Q: Which surface does the binder cover on this target, a 2'-5' RNA ligase superfamily protein from Actinomycetes?

Target sequence: MSAELAQAVGDDERPLVVTLALDDVSQQRLDGLRRAHFPADRNHLPAHVTLFHALPGRRVRSVRHLLADAAQEVGSFDVRVGEVMRLGRGTALRLASGELEALHARLLSRLRTELGDDALTAQDRHRLRPHVTVQNKVDPARARALAERLEVEVSPWTARAAALELWRYDGGPWSPVETLHLPSP

Starting binder, a 66-residue minibinder: DIIEIIIEMLEEVIEIFKKMFSKGASEKERVVLAFRIIFRVDQLIDAIEEFLDEAERKRKRKKRRR

Predicted starting complex, target first:
């Protein structure tokens, strides 16, 4: 079990995760979908939008500093949410925003400069396909059924990007490091 | 695009595995590397499952003219 191994691993060896926090109403809606459809025994997390999956834990201060600077430079922005994204053994809702793409590209460029390419995983070096997973770790038939239902039941909506969040991976759950608010104009 | 990412992720997992079984690895290092392998393999499986679903849907669209 990853959580048991996490107890033996120091903080500097635990990967960092960066997420985008949405407005409270959107977050509550997405949390509701995740609670309803993610298998409870596998669900360690609220709904989340991952921007970086596995940054080096020993570089937490550099990462935090880069996130804080970017949050102040960019501020809050609108994100379109609701297009269904199929994961094979799960279902997600896709996000679309030019501002999010620009923010991610800016962060990636700075992380490459500050940390070096060798510190970034392949997943984190590639173009972001931003989404919120509401179901994973199920049979493909369950995943297809949910995707088809959500395509009919979910009307796309506009959410507000409110913060960047920094986490440590703890073997299933994540522990919070910091929330870096995107100021309103 | 996703195939390239999957190949790179697999290569990363292989490198972690090689370090874990190197003659110089301490027990503490092996625990850290095992933690990393579990985390990365979960991500790799997700990527593979997404690829397989997309390939299946593309094959079905190619066969259907509706």
């Amino acid at each position: 079990m990853s959580a048991e191994l996490a107890q033996a691993v120091g903080d500097d060896e635990r990967p960092l995760v960066v997420t985008l926090a949405l407005d409270d109403v959107s977050q509550q809606r997405l949390d509701g979908l995740r609670r309803a459809h993610f298998p409870a025994d596998r669900n360690h997390l609220p709904a989340h939008v991952t921007l970086f999956h596995a940054l080096p834990g020993r570089r937490v201060r550099s990462v935090r500093h880069l996130l804080a600077d970017a949050a102040q430079e960019v501020g809050s922005f609108d994100v379109r949410v609701g297009e269904v994204m199929r994961l094979g053994r799960g279902t997600a809702l896709r996000l679309a925003s030019g501002e999010l793409e620009a923010l991610h590209a800016r962060l990636l460029s700075r992380l490459r400069t500050e940390l070096g390419d060798d510190a970034l995983t392949a997943q984190d070096r590639h173009r972001l396909r931003p989404h919120v997973t509401v179901q994973n770790k199920v049979d493909p038939a369950r995943a297809r059924a949910l995707a088809e239902r959500l395509e009919v039941e979910v009307s796309p909506w506009t959410a507000r990007a409110a913060a960047l969040e920094l986490w440590r991976y703890d073997g299933g759950p994540w522990s919070p490091v910091e929330t870096l608010h995107l100021p309103s104009p | 695009d996703i195939i390239e990412i999957i190949i790179e992720m697999l290569e990363e997992v292989i490198e972690i595995f090689k370090k874990m079984f190197s003659k110089g690895a301490s027990e503490k290092e092996r625990v850290v590397l095992a933690f990393r392998i579990i985390f990365r393999v979960d991500q790799l499986i997700d990527a593979i499952e997404e690829f397989l679903d997309e390939a299946e849907r593309k094959r079905k669209r190619k066969k259907r003219r509706r």

A: The binder's second helix runs from a largely nonpolar patch around the target's Leu5, Val9, Pro15 and Tyr169 to a basic region around Arg86, Arg89, Arg129 and Lys137. Its first helix lies against the target's Thr121 to His126. All structures and outcomes here are computed, not measured, and real binding may differ.

Q: What do the binder mutations E12D, I38R and F39I do to the strength of the complex?

A: They are predicted to weaken it greatly. Glu12 originally forms a salt bridge with the target's Arg125, Ile38 grazes its Ser2 and Leu5, and Phe39 rests on its Pro15, Ala54 and Tyr169. The variant has no reliable pose, so the cause is unclear.

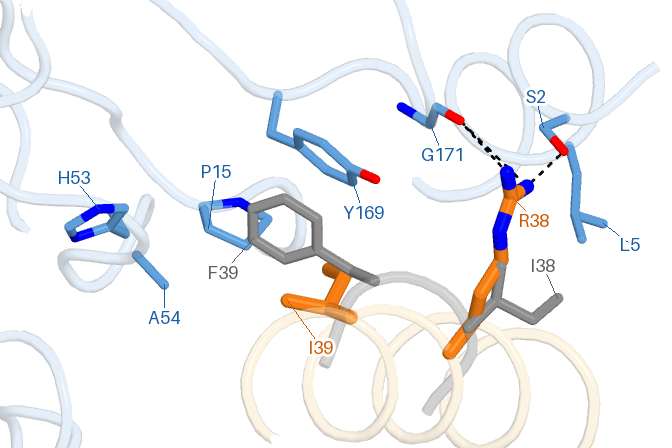
F39I and I38R near the target's Leu5, Pro15 and Tyr169, with old side chains gray, new ones orange and target residues blue. Only one of the repeated predictions is pictured each time, with dashes for its possible hydrogen bonds; only those that persist from model to model count as bonds in the text.

Q: After V31Y and E49R, does binding go down?

A: Yes, predicted binding falls sharply, with no dependable pose. Val31 only brushes the target, while Glu49 pairs with the target's Arg89. Reversing that charge could cause repulsion, though the bulky tyrosine may also matter.

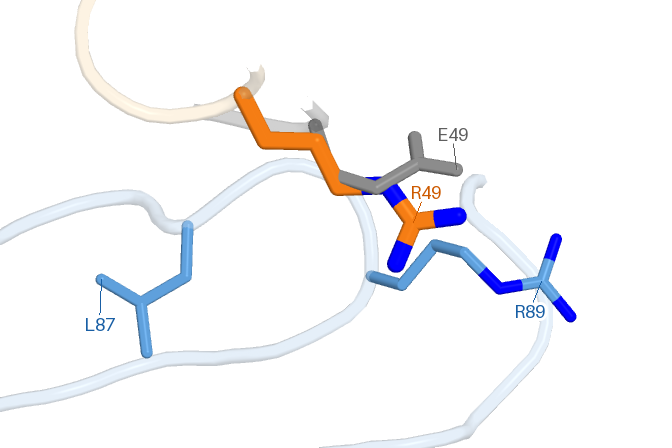
E49R beside the target's Leu87 and Arg89.

Q: With E12T and I38K, is the complex more or less stable?

A: Much less stable in the prediction, which cannot place the binder confidently. Threonine lacks Glu12's charge and reach toward the target's Arg125, and lysine puts a charge near the target's nonpolar Leu5. Either could contribute.

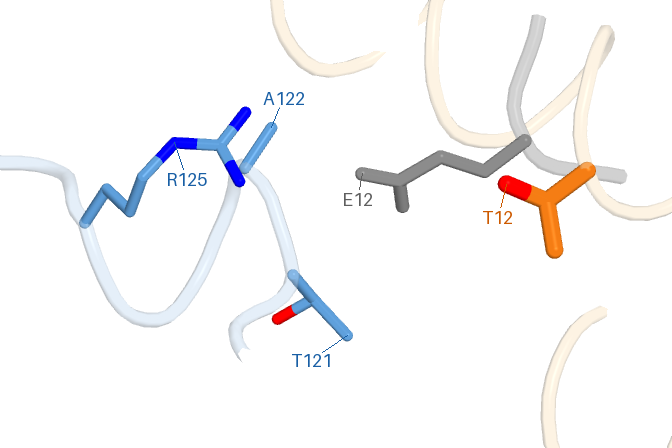
E12T beside the target's Thr121, Ala122 and Arg125.

Q: Do D46L, E49Q and E50N make a better or a worse binder?

A: A far worse one, computationally, with no trustworthy pose. The original acids pair with the target's Lys137, Arg89 and Arg129, respectively. Neutralizing them together probably spoils the match to this basic surface.

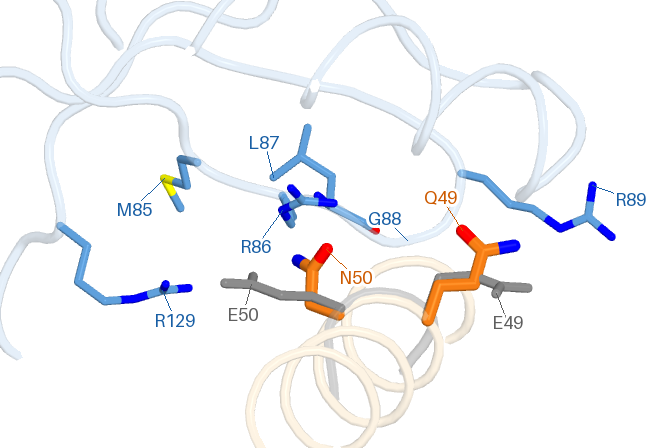
E49Q and E50N, laid onto the earlier design's pose, near the target's Leu87, Arg89 and Arg129.

Q: How do E12Y and E49L affect the strength of the complex?

A: They are expected to weaken it severely, leaving the pose uncertain. Neither new side chain can keep the original salt bridges to the target's Arg125 and Arg89, a plausible reason for the drop.

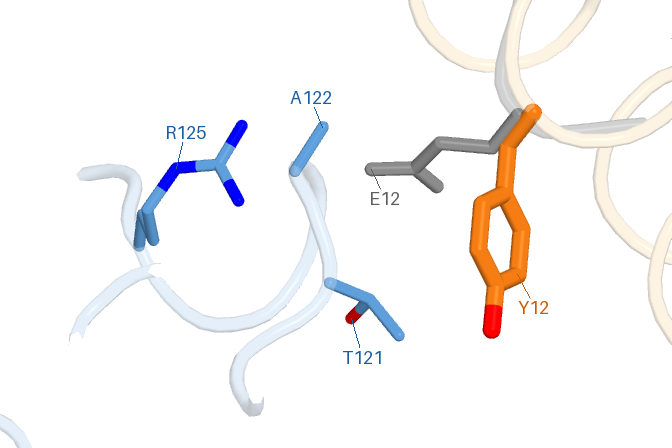
E12Y, laid onto the earlier design's pose, near the target's Thr121, Ala122 and Arg125.

Q: Does binding fall with E8L and R40V?

A: Yes, steeply, according to the model. Glu8 lies against the target's Ala122 and hydrogen-bonds to its His126, whereas leucine scarcely reaches either. Valine loses Arg40's contact with the target's Thr121. Long polar side chains seem to suit this edge better.

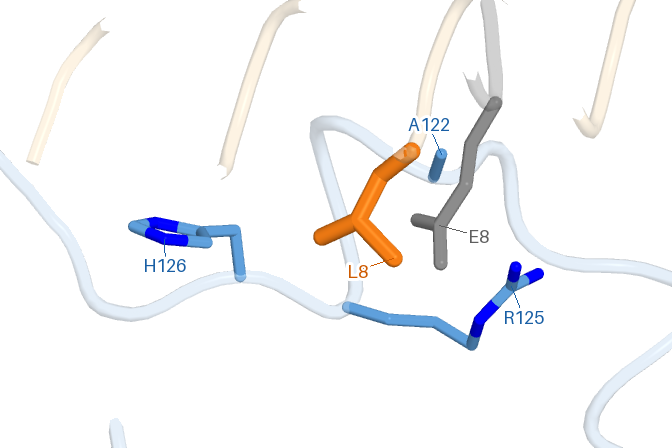
E8L near the target's Ala122, Arg125 and His126.

Q: Would I5L and R36K leave the complex more or less stable?

A: More stable, as modelled. The binder's Leu5 keeps isoleucine's contact with the target's His126 and adds Ala122. Lys36 forms a salt bridge with the target's Glu13, where arginine had no steady partner. Either gain may help, although the binder's Glu49 loses its salt bridge. Both mutations are carried forward in the best design so far.

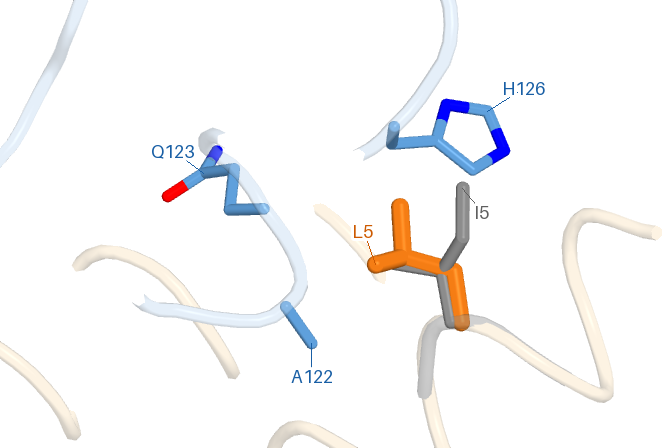
I5L beside the target's Ala122, Gln123 and His126.

Q: Is the binder better or worse with F35R, K36L and F39Y?

A: Worse in the prediction, and the pose shifts. Phe35 nestles among the target's Leu5, Ala6, Val9, Arg14 and Tyr169 to Gly171; arginine keeps only Tyr169 and Gly171. Leu36 trades the salt bridge for contact with the target's Pro15, and Tyr39 hydrogen-bonds to the target's His53 backbone. The losses apparently outweigh the gains.

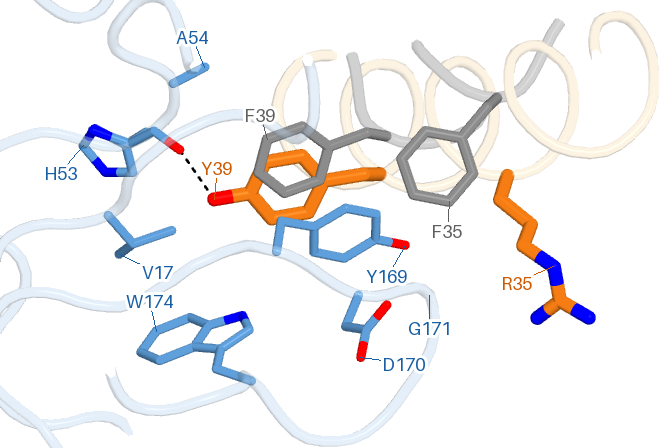
F35R and F39Y near the target's His53, Tyr169 and Gly171.

Q: What happens to the strength of the complex with E12T, A34Q and D53Q?

A: Its predicted strength drops greatly. Gln34 settles against the target's Leu5, and Gln53 extends its contact from the target's Gly88 to Arg86 and Leu87. However, Thr12 loses Glu12's hold on the target's Thr121 and Ala122, and the binder's Glu50 loses a backbone hydrogen bond to the target's Leu87. Those may matter more.

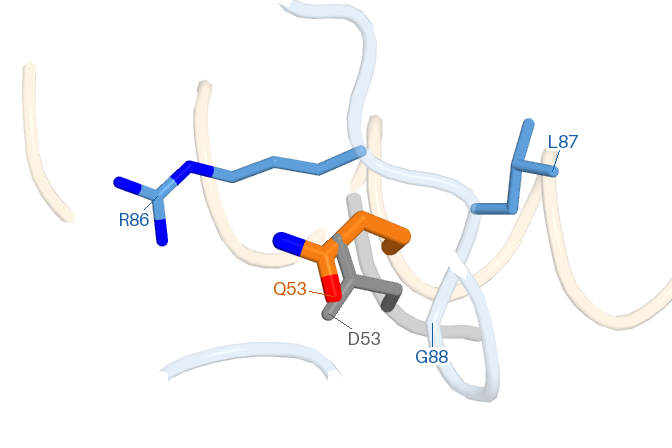
D53Q beside the target's Arg86, Leu87 and Gly88.

Q: After V32H, I38F and D46Y, does binding decrease?

A: Yes, the model expects a large decrease. His32 still touches the target's Glu13, Phe38 lies more fully against its Leu5, and Tyr46 swaps a hydrogen bond to its Asn136 for bonds to His131 and Thr133. Meanwhile the binder's Phe35 loses some packing and Lys36 its salt bridge, so the added bulk may disturb the fit.

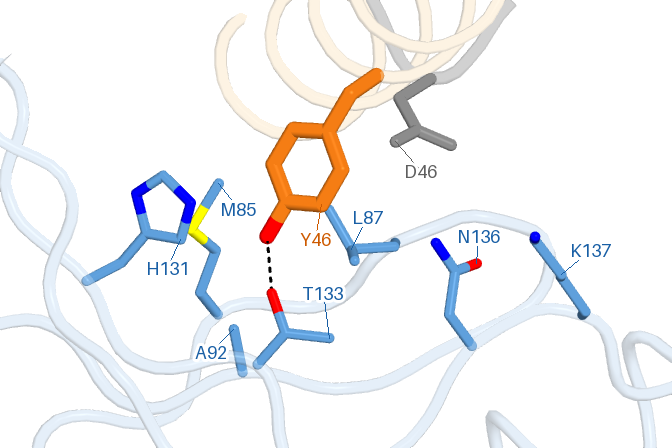
D46Y near the target's Leu87, His131, Thr133 and Asn136.

Q: Do F35A and I38E make the complex more or less stable?

A: Less stable, as computed. Ala35 and Glu38 both touch the target's Met1, and Glu38 hydrogen-bonds to its backbone. That seems a poor substitute for Phe35's broad packing and for Lys36's salt bridge, which also disappears.

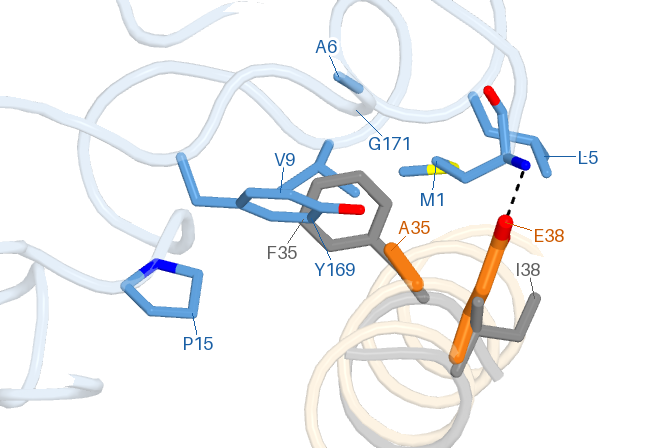
F35A and I38E near the target's Met1, Leu5 and Tyr169.

Q: Do V31A and F39I give a better or a worse binder?

A: A worse one, by prediction. Position 31 has little contact either way. Ile39 keeps the target's Pro15 and Tyr169 but loses His53 and Ala54, suggesting that a flat ring spans this site better than a short, branched side chain.

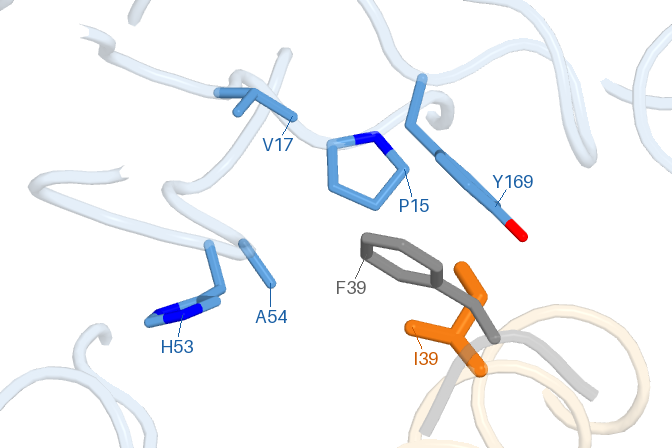
F39I near the target's Pro15, His53, Ala54 and Tyr169.

Q: What do E12D, V32A and F35G do to the strength of the complex?

A: They weaken the modelled complex greatly. Asp12 keeps the hydrogen bond to the target's Ala122 backbone but not the packing, and Ala32 no longer holds the target's Glu13. Glycine all but empties Phe35's site and may also loosen the helix.

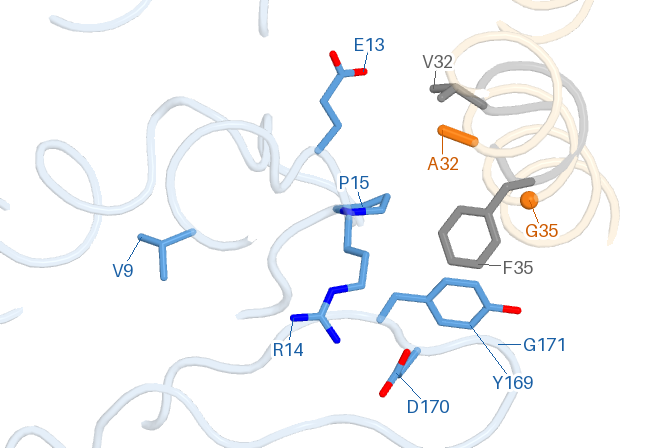
F35G and V32A near the target's Val9, Glu13 and Tyr169.

Q: With I2L, F39Y and E49D, does binding go down?

A: No, predicted binding goes up. Tyr39 keeps the ring against the target's Pro15, His53 and Tyr169, and its hydroxyl allows a hydrogen bond to the His53 backbone. Asp49 restores the salt bridge to the target's Arg89. Leu2, like isoleucine, only skims the target's Arg129. The new polar bonds probably help, though neither is tested alone. This variant becomes the best design so far.

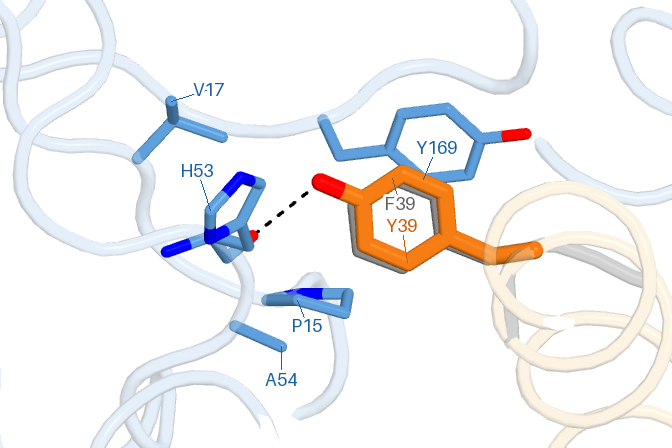
F39Y near the target's Pro15, His53 and Tyr169.

Q: Is the complex more or less stable with F35A and R40K?

A: Less stable, the model suggests. In place of Phe35's extensive packing, alanine just grazes the target's Tyr169. Lysine keeps Arg40's charge but loses its hydrogen bond to the target's Gln123 and most of its contact with Thr121. Both losses could count.

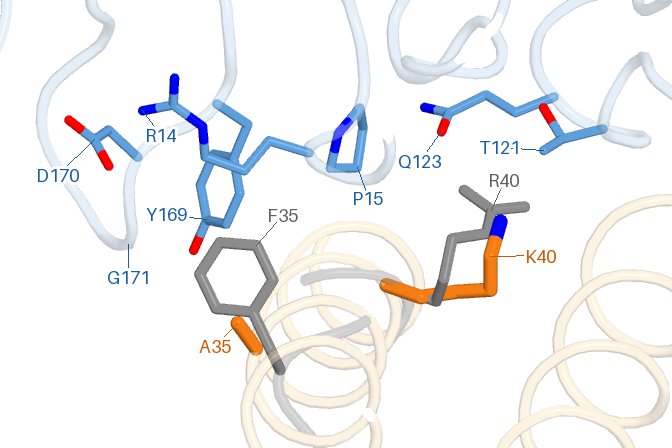
F35A and R40K near the target's Thr121, Gln123 and Tyr169.

Q: Would E12D, V31A and F35G make the binder better or worse?

A: It is predicted to be worse. Asp12 retains only its hydrogen bond to the target's Ala122, and Ala31 gives up a faint contact. Gly35 removes the most packing, making it the likeliest cause.

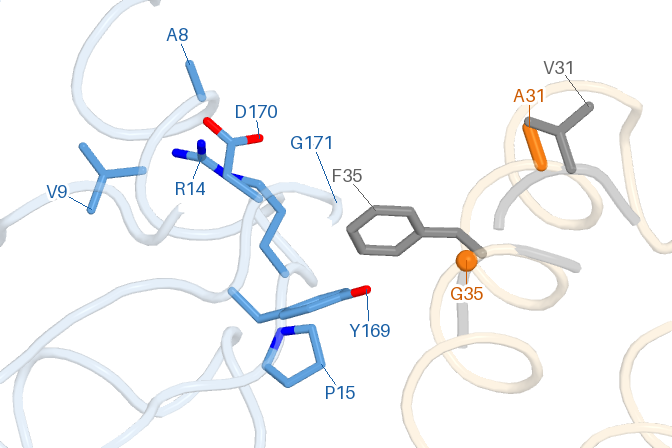
F35G and V31A near the target's Ala8, Val9 and Tyr169.

Q: How does the strength of the complex respond to V32A, I38E and Y39I?

A: It declines in the prediction. Ala32 loses the target's Val9, Ile39 loses both packing and hydrogen bonding with its His53, and the binder's Lys36 loses its salt bridge. Glu38's closer contact with the target's Met1, Ser2 and Leu5 apparently does not compensate.

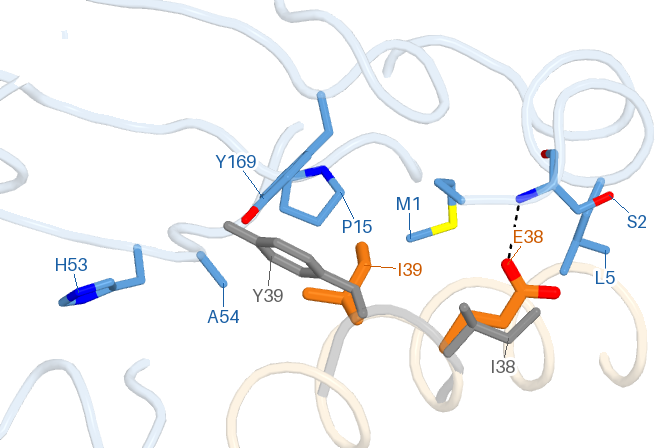
Y39I and I38E near the target's Leu5, Pro15, His53 and Tyr169.

Q: After E12D and I45E, does binding drop?

A: No, predicted binding stays about level. Asp12 again keeps its hydrogen bond but loses packing on the target's Thr121 and Ala122. Glu45 forms salt bridges with the target's Arg89 and Lys137, where isoleucine hardly made contact. The effects may cancel, or both may be small. Neither mutation is kept.

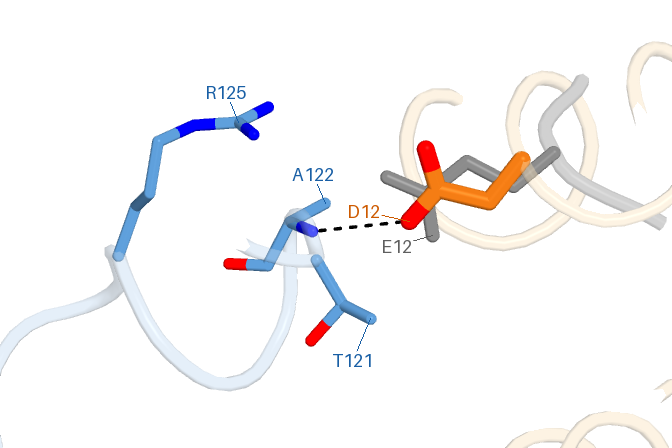
E12D beside the target's Thr121, Ala122 and Arg125.

Q: Which design is best overall?

A: The one carrying I2L, I5L, R36K, F39Y and E49D. It is predicted to bind far better than the starting design, with a confidently modelled interface.

Final sequence: DLIELIIEMLEEVIEIFKKMFSKGASEKERVVLAFKIIYRVDQLIDAIDEFLDEAERKRKRKKRRR

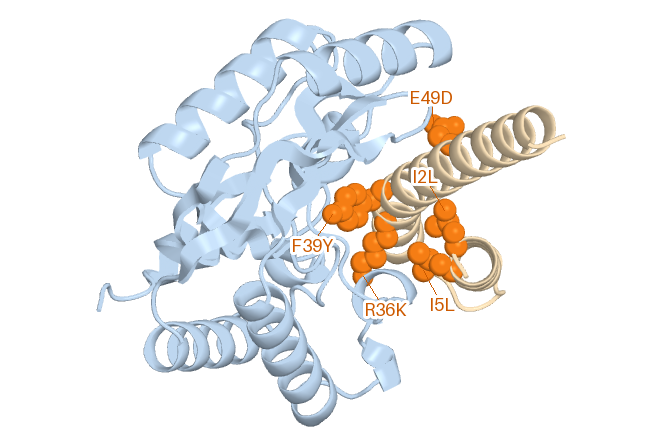
The whole final complex, with the target pale blue, the binder pale orange and side chains that differ from the start as orange spheres.

Q: What does this target want from a binder?

A: The predictions favor two aromatic anchors on the second helix: Phe35 among the target's Leu5, Val9 and Tyr169, and Tyr39 against its Pro15 and His53. Nearby, they favor the binder's Val32 for packing, Lys36 opposite the target's Glu13, and Arg40 reaching its Thr121 and Gln123.

Further along, they favor acids facing the target's basic residues: Asp42 and Asp46 for Lys137, Asp49 for Arg89, and Glu50 for Arg129. On the first helix, the binder's Leu5, Glu8 and Glu12 cover the target's Thr121, Ala122 and His126, with aspartate tolerated at position 12 alongside Glu45.

They disfavor small or charged residues at binder position 35, isoleucine at 39, threonine at 12, and removing or reversing the acidic charges. Extra contacts from position 38 bring no predicted gain in these variants. Since every variant combines mutations, each single-position preference remains an inference.